Tuning a minibinder against a bacterial ribosomal protein acetyltransferase

The starting design is a 66-residue minibinder with four strands and a helix, and it has no reliably predicted way of sitting on its target, the bacterial [ribosomal protein bS18]-alanine N-acetyltransferase. Every structure and change in binding described here comes from a computational model's assessment of predicted interfaces, with nothing measured.

Target sequence: MAEFRRMRIDDVHAAAELEAEAFGKEAWKEKDFIETLGLDYALYVVAFENEQLAGICGLRNLCGDADITNVAVSNCHRRKGIARAMLKFLMEESETLGVQQFTLEVRAGNTPAIKLYEGLGFVTEGVRKNFYTDPVEDALIMWNRDWRINA

Starting binder sequence: MMEILKINGNQIAARYRGNILLFKKDDDGDYVLSDVFNGRRRRVKFNEEEVEEVYEEFDKAMAKLQ

This is the structural model for those sequences.
Amino acid sequence: MAEFRRMRIDDVHAAAELEAEAFGKEAWKEKDFIETLGLDYALYVVAFENEQLAGICGLRNLCGDADITNVAVSNCHRRKGIARAMLKFLMEESETLGVQQFTLEVRAGNTPAIKLYEGLGFVTEGVRKNFYTDPVEDALIMWNRDWRINA
Amino acid sequence: MMEILKINGNQIAARYRGNILLFKKDDDGDYVLSDVFNGRRRRVKFNEEEVEEVYEEFDKAMAKLQ
Repeated sequence: MAEFRRMRIDDVHAAAELEAEAFGKEAWKEKDFIETLGLDYALYVVAFENEQLAGICGLRNLCGDADITNVAVSNCHRRKGIARAMLKFLMEESETLGVQQFTLEVRAGNTPAIKLYEGLGFVTEGVRKNFYTDPVEDALIMWNRDWRINA
Repeated sequence: MMEILKINGNQIAARYRGNILLFKKDDDGDYVLSDVFNGRRRRVKFNEEEVEEVYEEFDKAMAKLQ
């Protein structure tokens, strides 16, 4: 059974390793996580399964619009519903930050992630051309504007 | 061109040249550039010329809202 909690400084090394697995050259390093954990408008969470880090994700509350980033589940723990449960936990925890709406970017070709976000109530509202690199790819901009209504 | 994304009490979020900018009110009531995040949401630093440009564009964008 997966367990979820807020990320702590002790998680940063494992989080950076998971990030590198998921995002390669674009991955956050330990210092990026450390700096972010110090922000009072940021919230990061971890998922554990069998005492192993299975996933990470987080957000920054930008004046009520929460920008979700760094959504990753380890290859060994995929297809177990961890990403959906972790994102629901993140969104629930963010209520203490005064979040009104959620937004994120996702590679236009990442159909599994897009379907996951749609299942959580996100809707595509825009495109940022050539937003991603390695390879170059458009980003879909997705919003969940009715979280409290649909939750 | 700077786009004002949201105003929330003492904070303003904006987008400029592919970055997310956060402004916070200081003790004198002036909005000061607090943080800049790039497309991967890493914190970045602007040099002095870039900061001057940011404040010029911020003033223009805020004037359009009124």

Substitutions are always in the binder. Each design is made from, and compared with, the current lead, initially the starting design.

The first design changes Q to L at position 11 and R to K at position 15 (strand 2), F to P at position 37 (strand 4), and R to T at position 43 (the following loop). It ranks worse. Neither version docks convincingly, so contacts cannot explain this, though proline generally suits strands poorly.

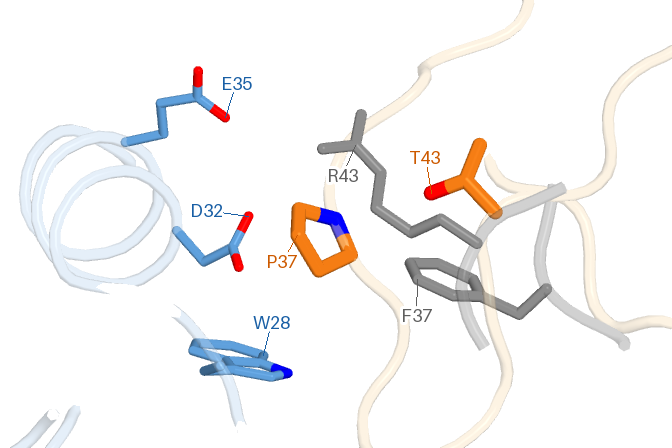
F to P at position 37 and R to T at position 43 near target W28, D32 and E35, with the old binder laid onto the new pose, old side chains gray, new ones orange and target residues blue. In every panel, a dashed line is a polar contact in that particular model; the discussion ignores those that don't recur across predictions.

The next combines K to W at position 6 (strand 1), L to F at position 22 (strand 3), and, in the loop, R to L at position 40 and R to N at position 41. It scores below the start. Exchanging three positive charges for neutral groups leaves the placement unresolved, with no contacts to interpret.

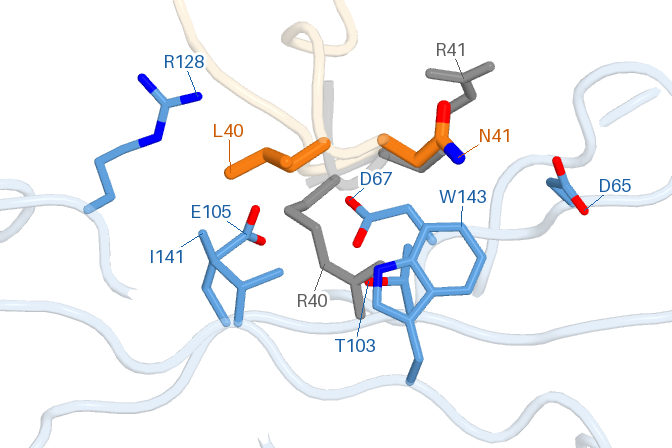
R to N at position 41 and R to L at position 40 near target D65, D67 and E105, with the old binder laid onto the new pose.

Another design carries N to Y at position 8 (strand 1), F to I at position 37, and R to K at positions 41 and 42. It ranks better and becomes the current lead. A well-defined pose now appears. Binder Y8 lies against target C63, G64 and Q100, and binder I37 against target R60 and L62. The binder's K41 forms salt bridges with target D67 and E105, touches T69 and makes a backbone hydrogen bond to R60. Its K42 rests on target W28 and hydrogen-bonds to the A27 backbone. Nonpolar packing beside complementary charges plausibly settles the binder, but no single substitution can take the credit.

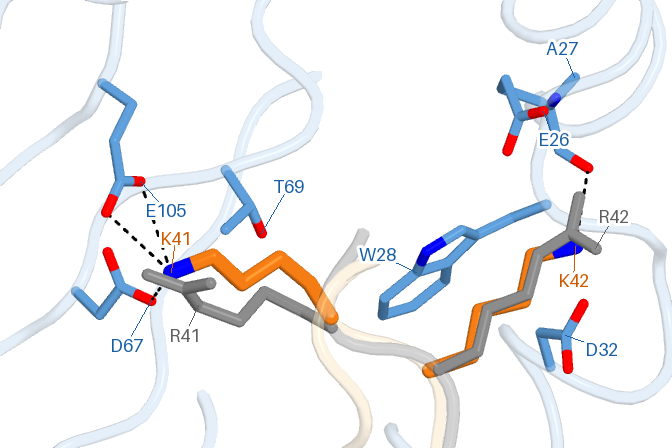
R to K at positions 41 and 42, with target A27, W28, D67, T69 and E105.

Changing K to L at position 6 along with S to G at position 34, D to A at position 35 and I to F at position 37, the last three in strand 4, is computed to be highly unfavorable. The pose dissolves. In the lead, binder K6 pairs with target D65 and hydrogen-bonds to Q100 and the C63 backbone, while binder D35 pairs with target R60 and hydrogen-bonds to Y41. Leucine and alanine can do neither job, which may explain the loss.

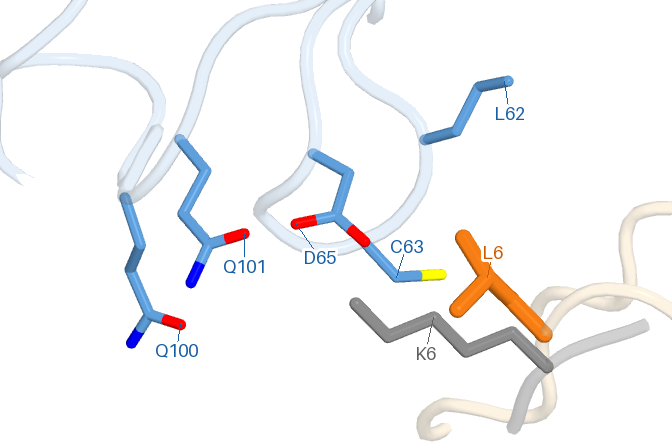
K to L at position 6, with target C63, D65 and Q100.

Next come Y to I at position 8, I to A at position 20 (strand 3), D to N at position 35 and K to F at position 41. The design ranks far worse, with no dependable placement. Binder I20 only grazes target L62, so likelier causes are the lost ring at position 8 and the lost charges. Asparagine keeps aspartate's shape but cannot form its salt bridge, and phenylalanine offers target D67 and E105 no positive partner.

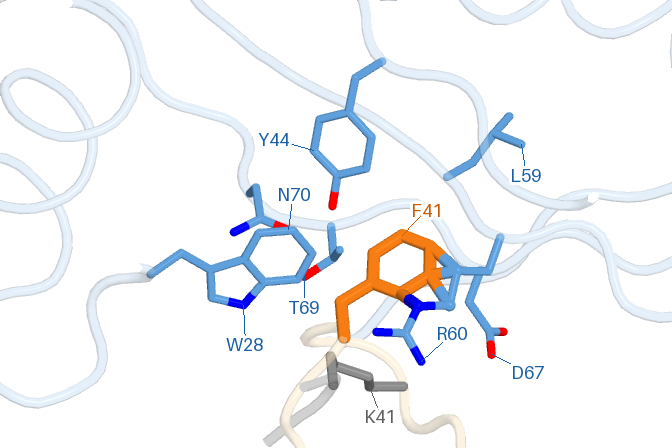
K to F at position 41, with target W28, R60, D67 and T69.

A design with Y to K at position 8, I to S at position 20, S to F at position 34 and D to S at position 35 scores far below the lead. Docking is again uncertain. Lysine lacks the flat face that tyrosine lays on target C63 and G64, and serine cannot balance the charge of target R60. Either could matter, as could the new bulk beside target Y41.

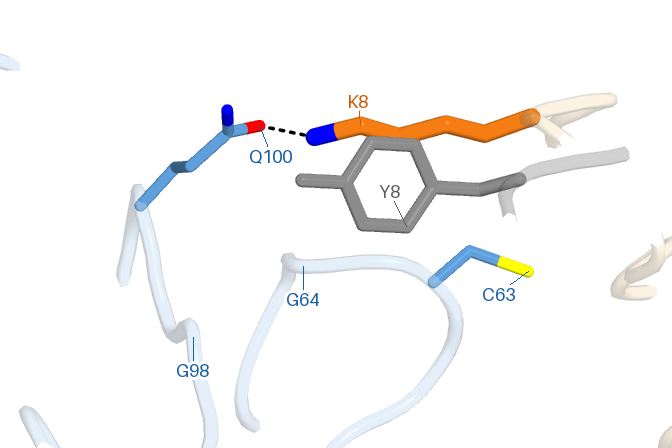
Y to K at position 8, with target C63, G64 and Q100.

The following design changes K to I at position 24 (strand 3) and, in the loop, G to K at position 39, R to H at position 40 and R to S at position 43. It is predicted to boost binding and becomes the current lead. Binder I24 still touches target Y41 but gives up lysine's salt bridge to target D40, while binder K39 only brushes target F131. Position 40 trades a salt bridge to target E26 and a bond to the F131 backbone for packing on E26 and a backbone hydrogen bond to W28. Position 43 leaves target L39 and hydrogen-bonds to R60, and the unchanged binder K42 gains a salt bridge with target D32. The loop may simply seat better, even at the cost of some charge pairs.

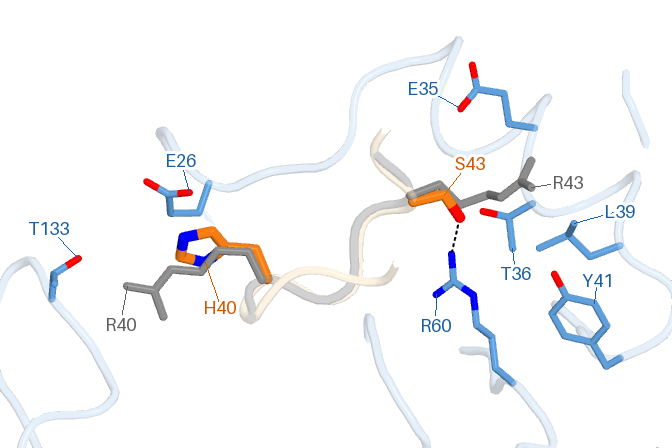
R to S at position 43 and R to H at position 40, with target E26, L39 and R60.

Combining Q to I at position 11, I to M at position 20, K to H at position 42 and S to K at position 43 is predicted to diminish binding sharply. No clear pose survives. Isoleucine cannot reproduce glutamine's side-chain hydrogen bond to the target's C63 backbone, and mostly neutral histidine is a poor partner for target D32. Lysine at position 43 may also be repelled by target R60.

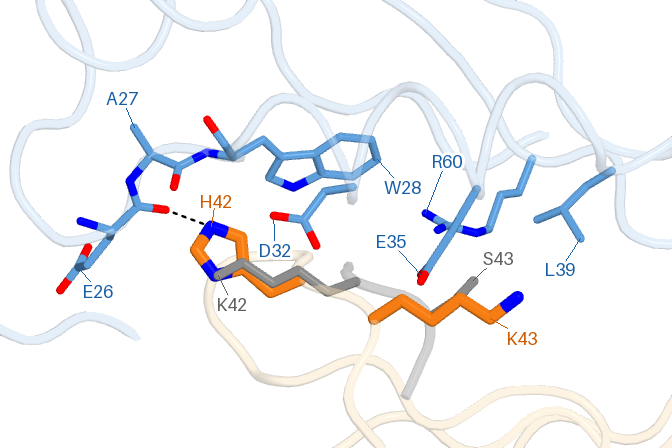
K to H at position 42 and S to K at position 43, with target W28, D32 and R60.

Two substitutions in strand 2, I to V at position 12 and A to R at position 13, together score above the current lead and are carried forward. Both original residues merely skim target C63, as does the new valine. Arginine, however, reaches target D65 for a salt bridge, lies along L62 and hydrogen-bonds to its backbone. Its length and charge probably supply the gain, although it is not tested alone.

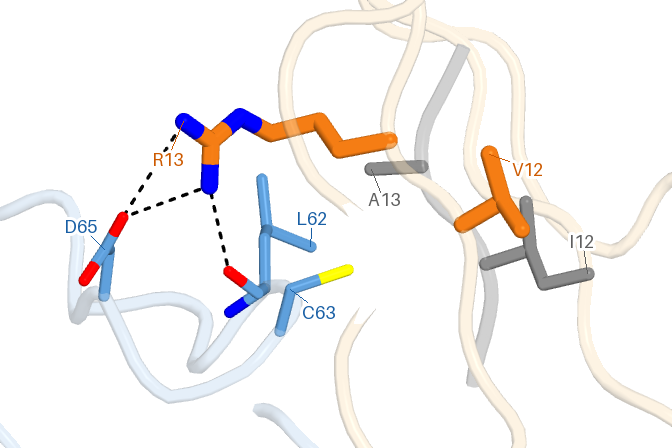
A to R at position 13 and I to V at position 12, with target L62, C63 and D65.

The next design has Q to K at position 11, R to Y at position 13, K to G at position 41 and K to Q at position 42. It ranks much worse, and its placement becomes unreliable. The binder loses positive groups facing target D65, D67, E105 and D32 all at once. The added lysine does not compensate, suggesting that where a charge sits matters.

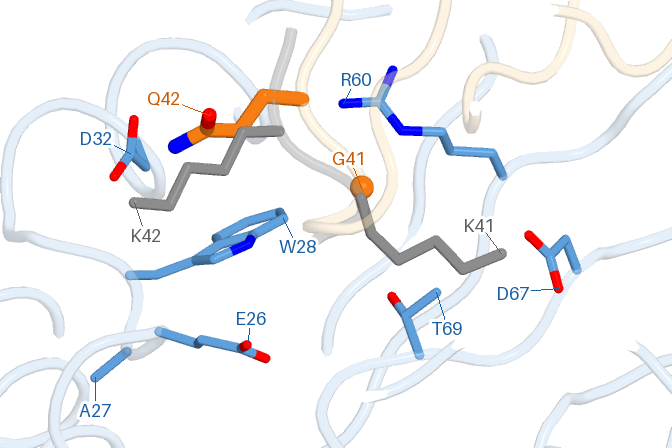
K to G at position 41 and K to Q at position 42, with target W28, D32 and D67.

Changing S to A at position 34 and, in loop positions, N to S at position 38, H to L at position 40 and F to L at position 46 is computed to be favorable. This becomes the current lead. Binder position 34 still only grazes target Y41, and positions 38 and 46 make no consistent contact. Binder L40 loses histidine's hydrogen bond to target E26 but keeps the packing there and the backbone bond to W28. Binder K39 gains a hydrogen bond to the target's F131 backbone. These small shifts do not clearly explain the gain. Leucine at position 40 also appeared in the second design, so it is not sufficient by itself.

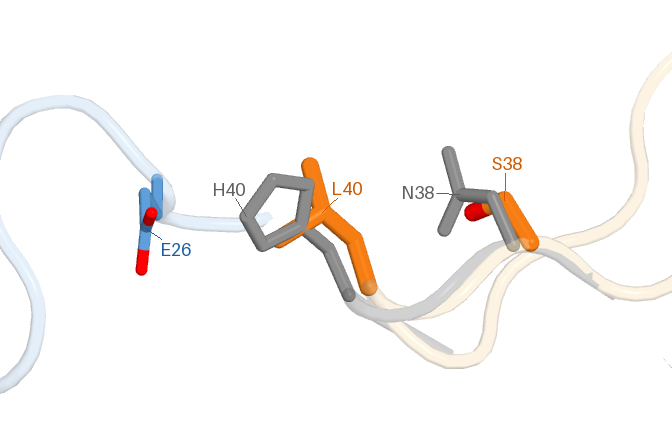
H to L at position 40 and N to S at position 38, with target E26.

With L to H at position 40 and Y to D at position 55 (in the helix), the design ranks worse. Binder position 40 keeps its backbone bond to target W28 but stops packing on E26, while binder R13 and I24 gain packing on target C63 and Y41, respectively. Histidine did pack on E26 in an earlier lead, so it is not clearly at fault. Position 55 has no stable target contact, but aspartate there could unsettle the helix.

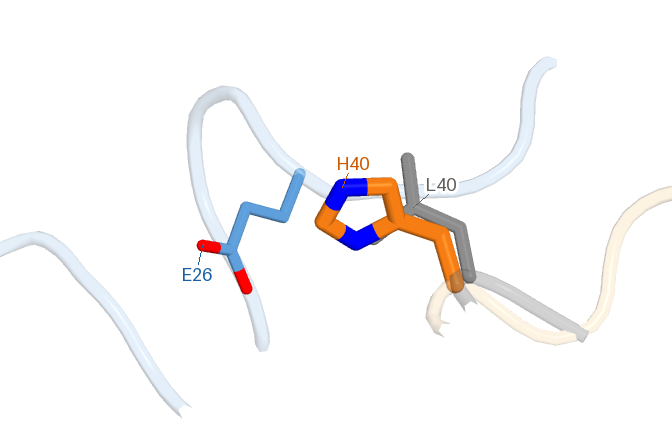
L to H at position 40, with target E26.

A design bearing L to E at position 22, D to H at position 35, I to V at position 37 and S to A at position 43 scores well below the lead. It has no trustworthy pose. Binder L22 normally covers target Y41 and L62, a nonpolar patch likely to disfavor glutamate. The other substitutions remove a salt bridge, some packing bulk and a hydroxyl, all directed at target R60.

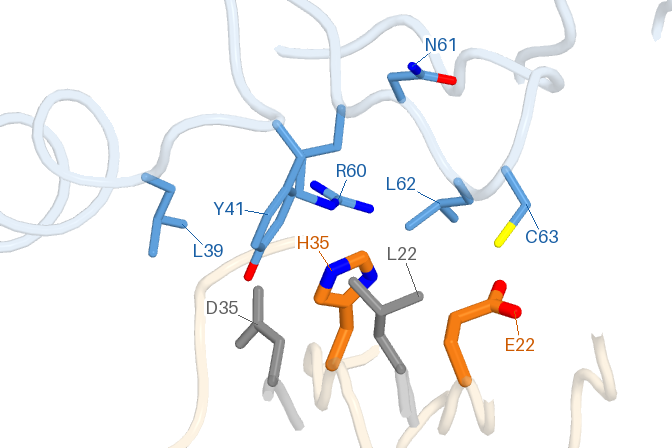
D to H at position 35 and L to E at position 22, with target Y41, R60 and L62.

Putting together Q to A at position 11, A to I at position 34, K to H at position 42 and S to L at position 43 is computed to be strongly unfavorable. The binder no longer settles in one place. It loses polar groups that meet the target's C63 backbone, D32 and R60, and the larger residues at positions 34 and 43 may add crowding.

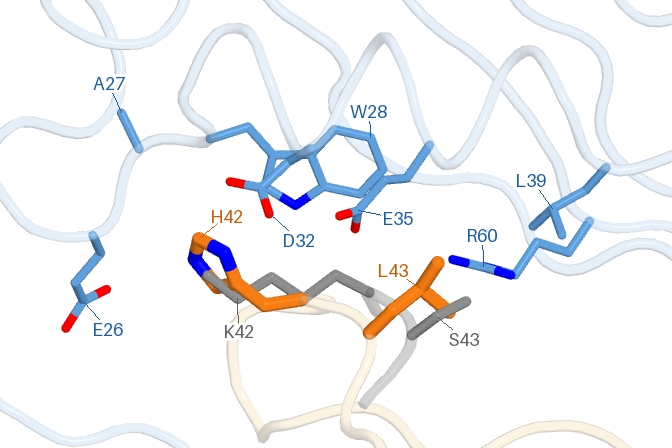
K to H at position 42 and S to L at position 43, with target W28, D32 and R60.

Next are D to E at position 35, K to Y at position 39, L to W at position 40 and K to Y at position 42. This design ranks far worse. Here the pose persists but shifts. Binder E35 retains aspartate's bonds to target Y41 and R60, so the loop is the stronger suspect. Binder Y39 moves from target F131 to R128, W40 leaves target E26 and W28 for F131, and Y42 loses hold of target W28 and D32. Binder R13 also stops packing on target L62, and a few new contacts elsewhere do not make up the difference.

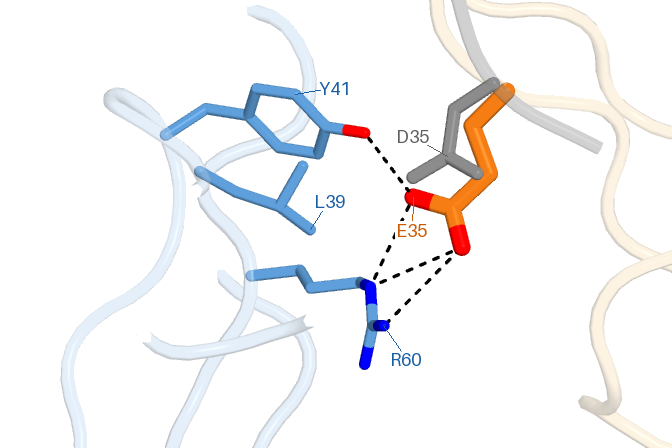
D to E at position 35, with target L39, Y41 and R60.

Changing K to Q at position 6, Y to F at position 8, L to R at position 22 and I to Y at position 37 is predicted to diminish binding greatly. The docking becomes ambiguous. Glutamine forfeits the salt bridge to target D65, while arginine and tyrosine bring bulk and polarity where compact aliphatic residues covered target L62. Arginine may also repel target R60.

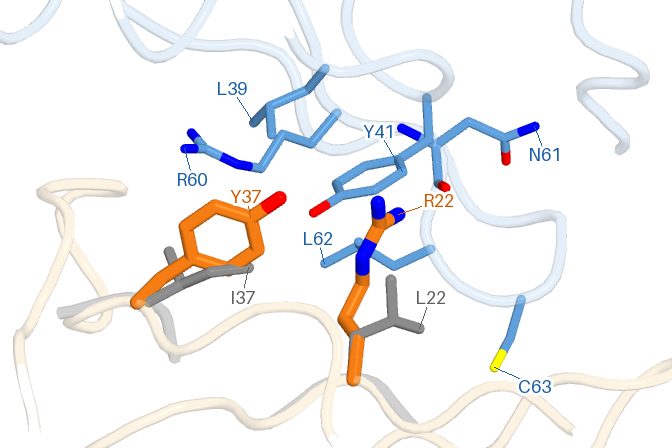
L to R at position 22 and I to Y at position 37 near target Y41, R60 and L62, with the variant laid onto the earlier design's pose.

Another design joins Y to F at position 8, R to K at position 15, D to F at position 35 and I to L at position 37. It scores far below the lead and lacks a credible pose. Three substitutions are conservative, with lysine retaining binder R15's positive charge near target R128. Losing aspartate's bonds to target Y41 and R60 is the most obvious explanation, though the tyrosine hydroxyl or isoleucine's shape could also matter.

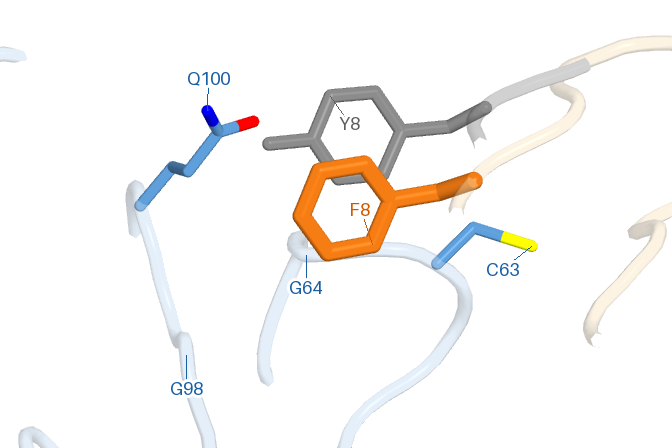
Y to F at position 8, with target C63, G64 and Q100.

The best design overall is the lead that introduced A34, S38, L40 and L46. It also inherits Y8, V12, R13, I24, I37, K39, K41, K42 and S43 from earlier leads. It ranks far better than the start and has a confidently predicted interface.

Final binder sequence: MMEILKIYGNQVRARYRGNILLFIKDDDGDYVLADVISKLKKSVKLNEEEVEEVYEEFDKAMAKLQ

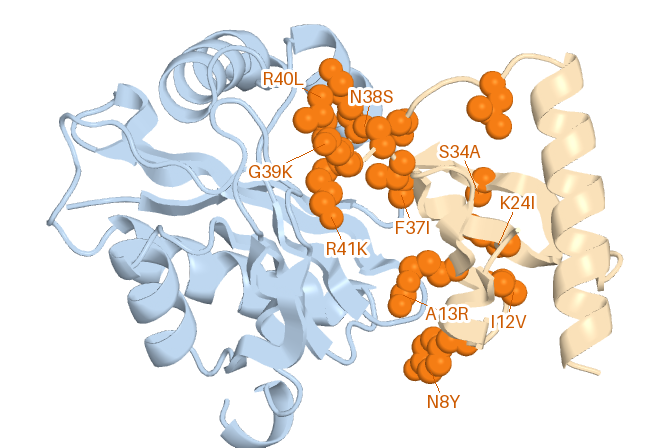
The whole final complex, with the target pale blue, the binder pale orange and side chains that differ from the start as orange spheres.

For this target, the predictions favor compact nonpolar packing surrounded by well-placed charges. On the binder's strands, L22 and I37 cover the target's Y41, L62 and R60, and an acidic residue at position 35 engages target R60 and Y41. Binder Y8 supplies a ring and Q11 a hydrogen bond at target C63, while the positive K6 and R13 meet target D65. In the binder's loop, the predictions favor lysines at position 41, for target D67 and E105, and position 42, for target D32 and W28. Binder K39 bonds to the target's F131 backbone, L40 packs on target E26, and the small, polar S43 bonds to target R60.

The predictions disfavor designs that remove those charges, put a charge at position 22, replace isoleucine at position 37, enlarge S43 or fill the loop with large aromatic rings. Binder R15 and K41 remain near the like-charged target R128, so more positive charge there calls for caution. Because substitutions always came in groups, each of these preferences is an inference from the combined pattern.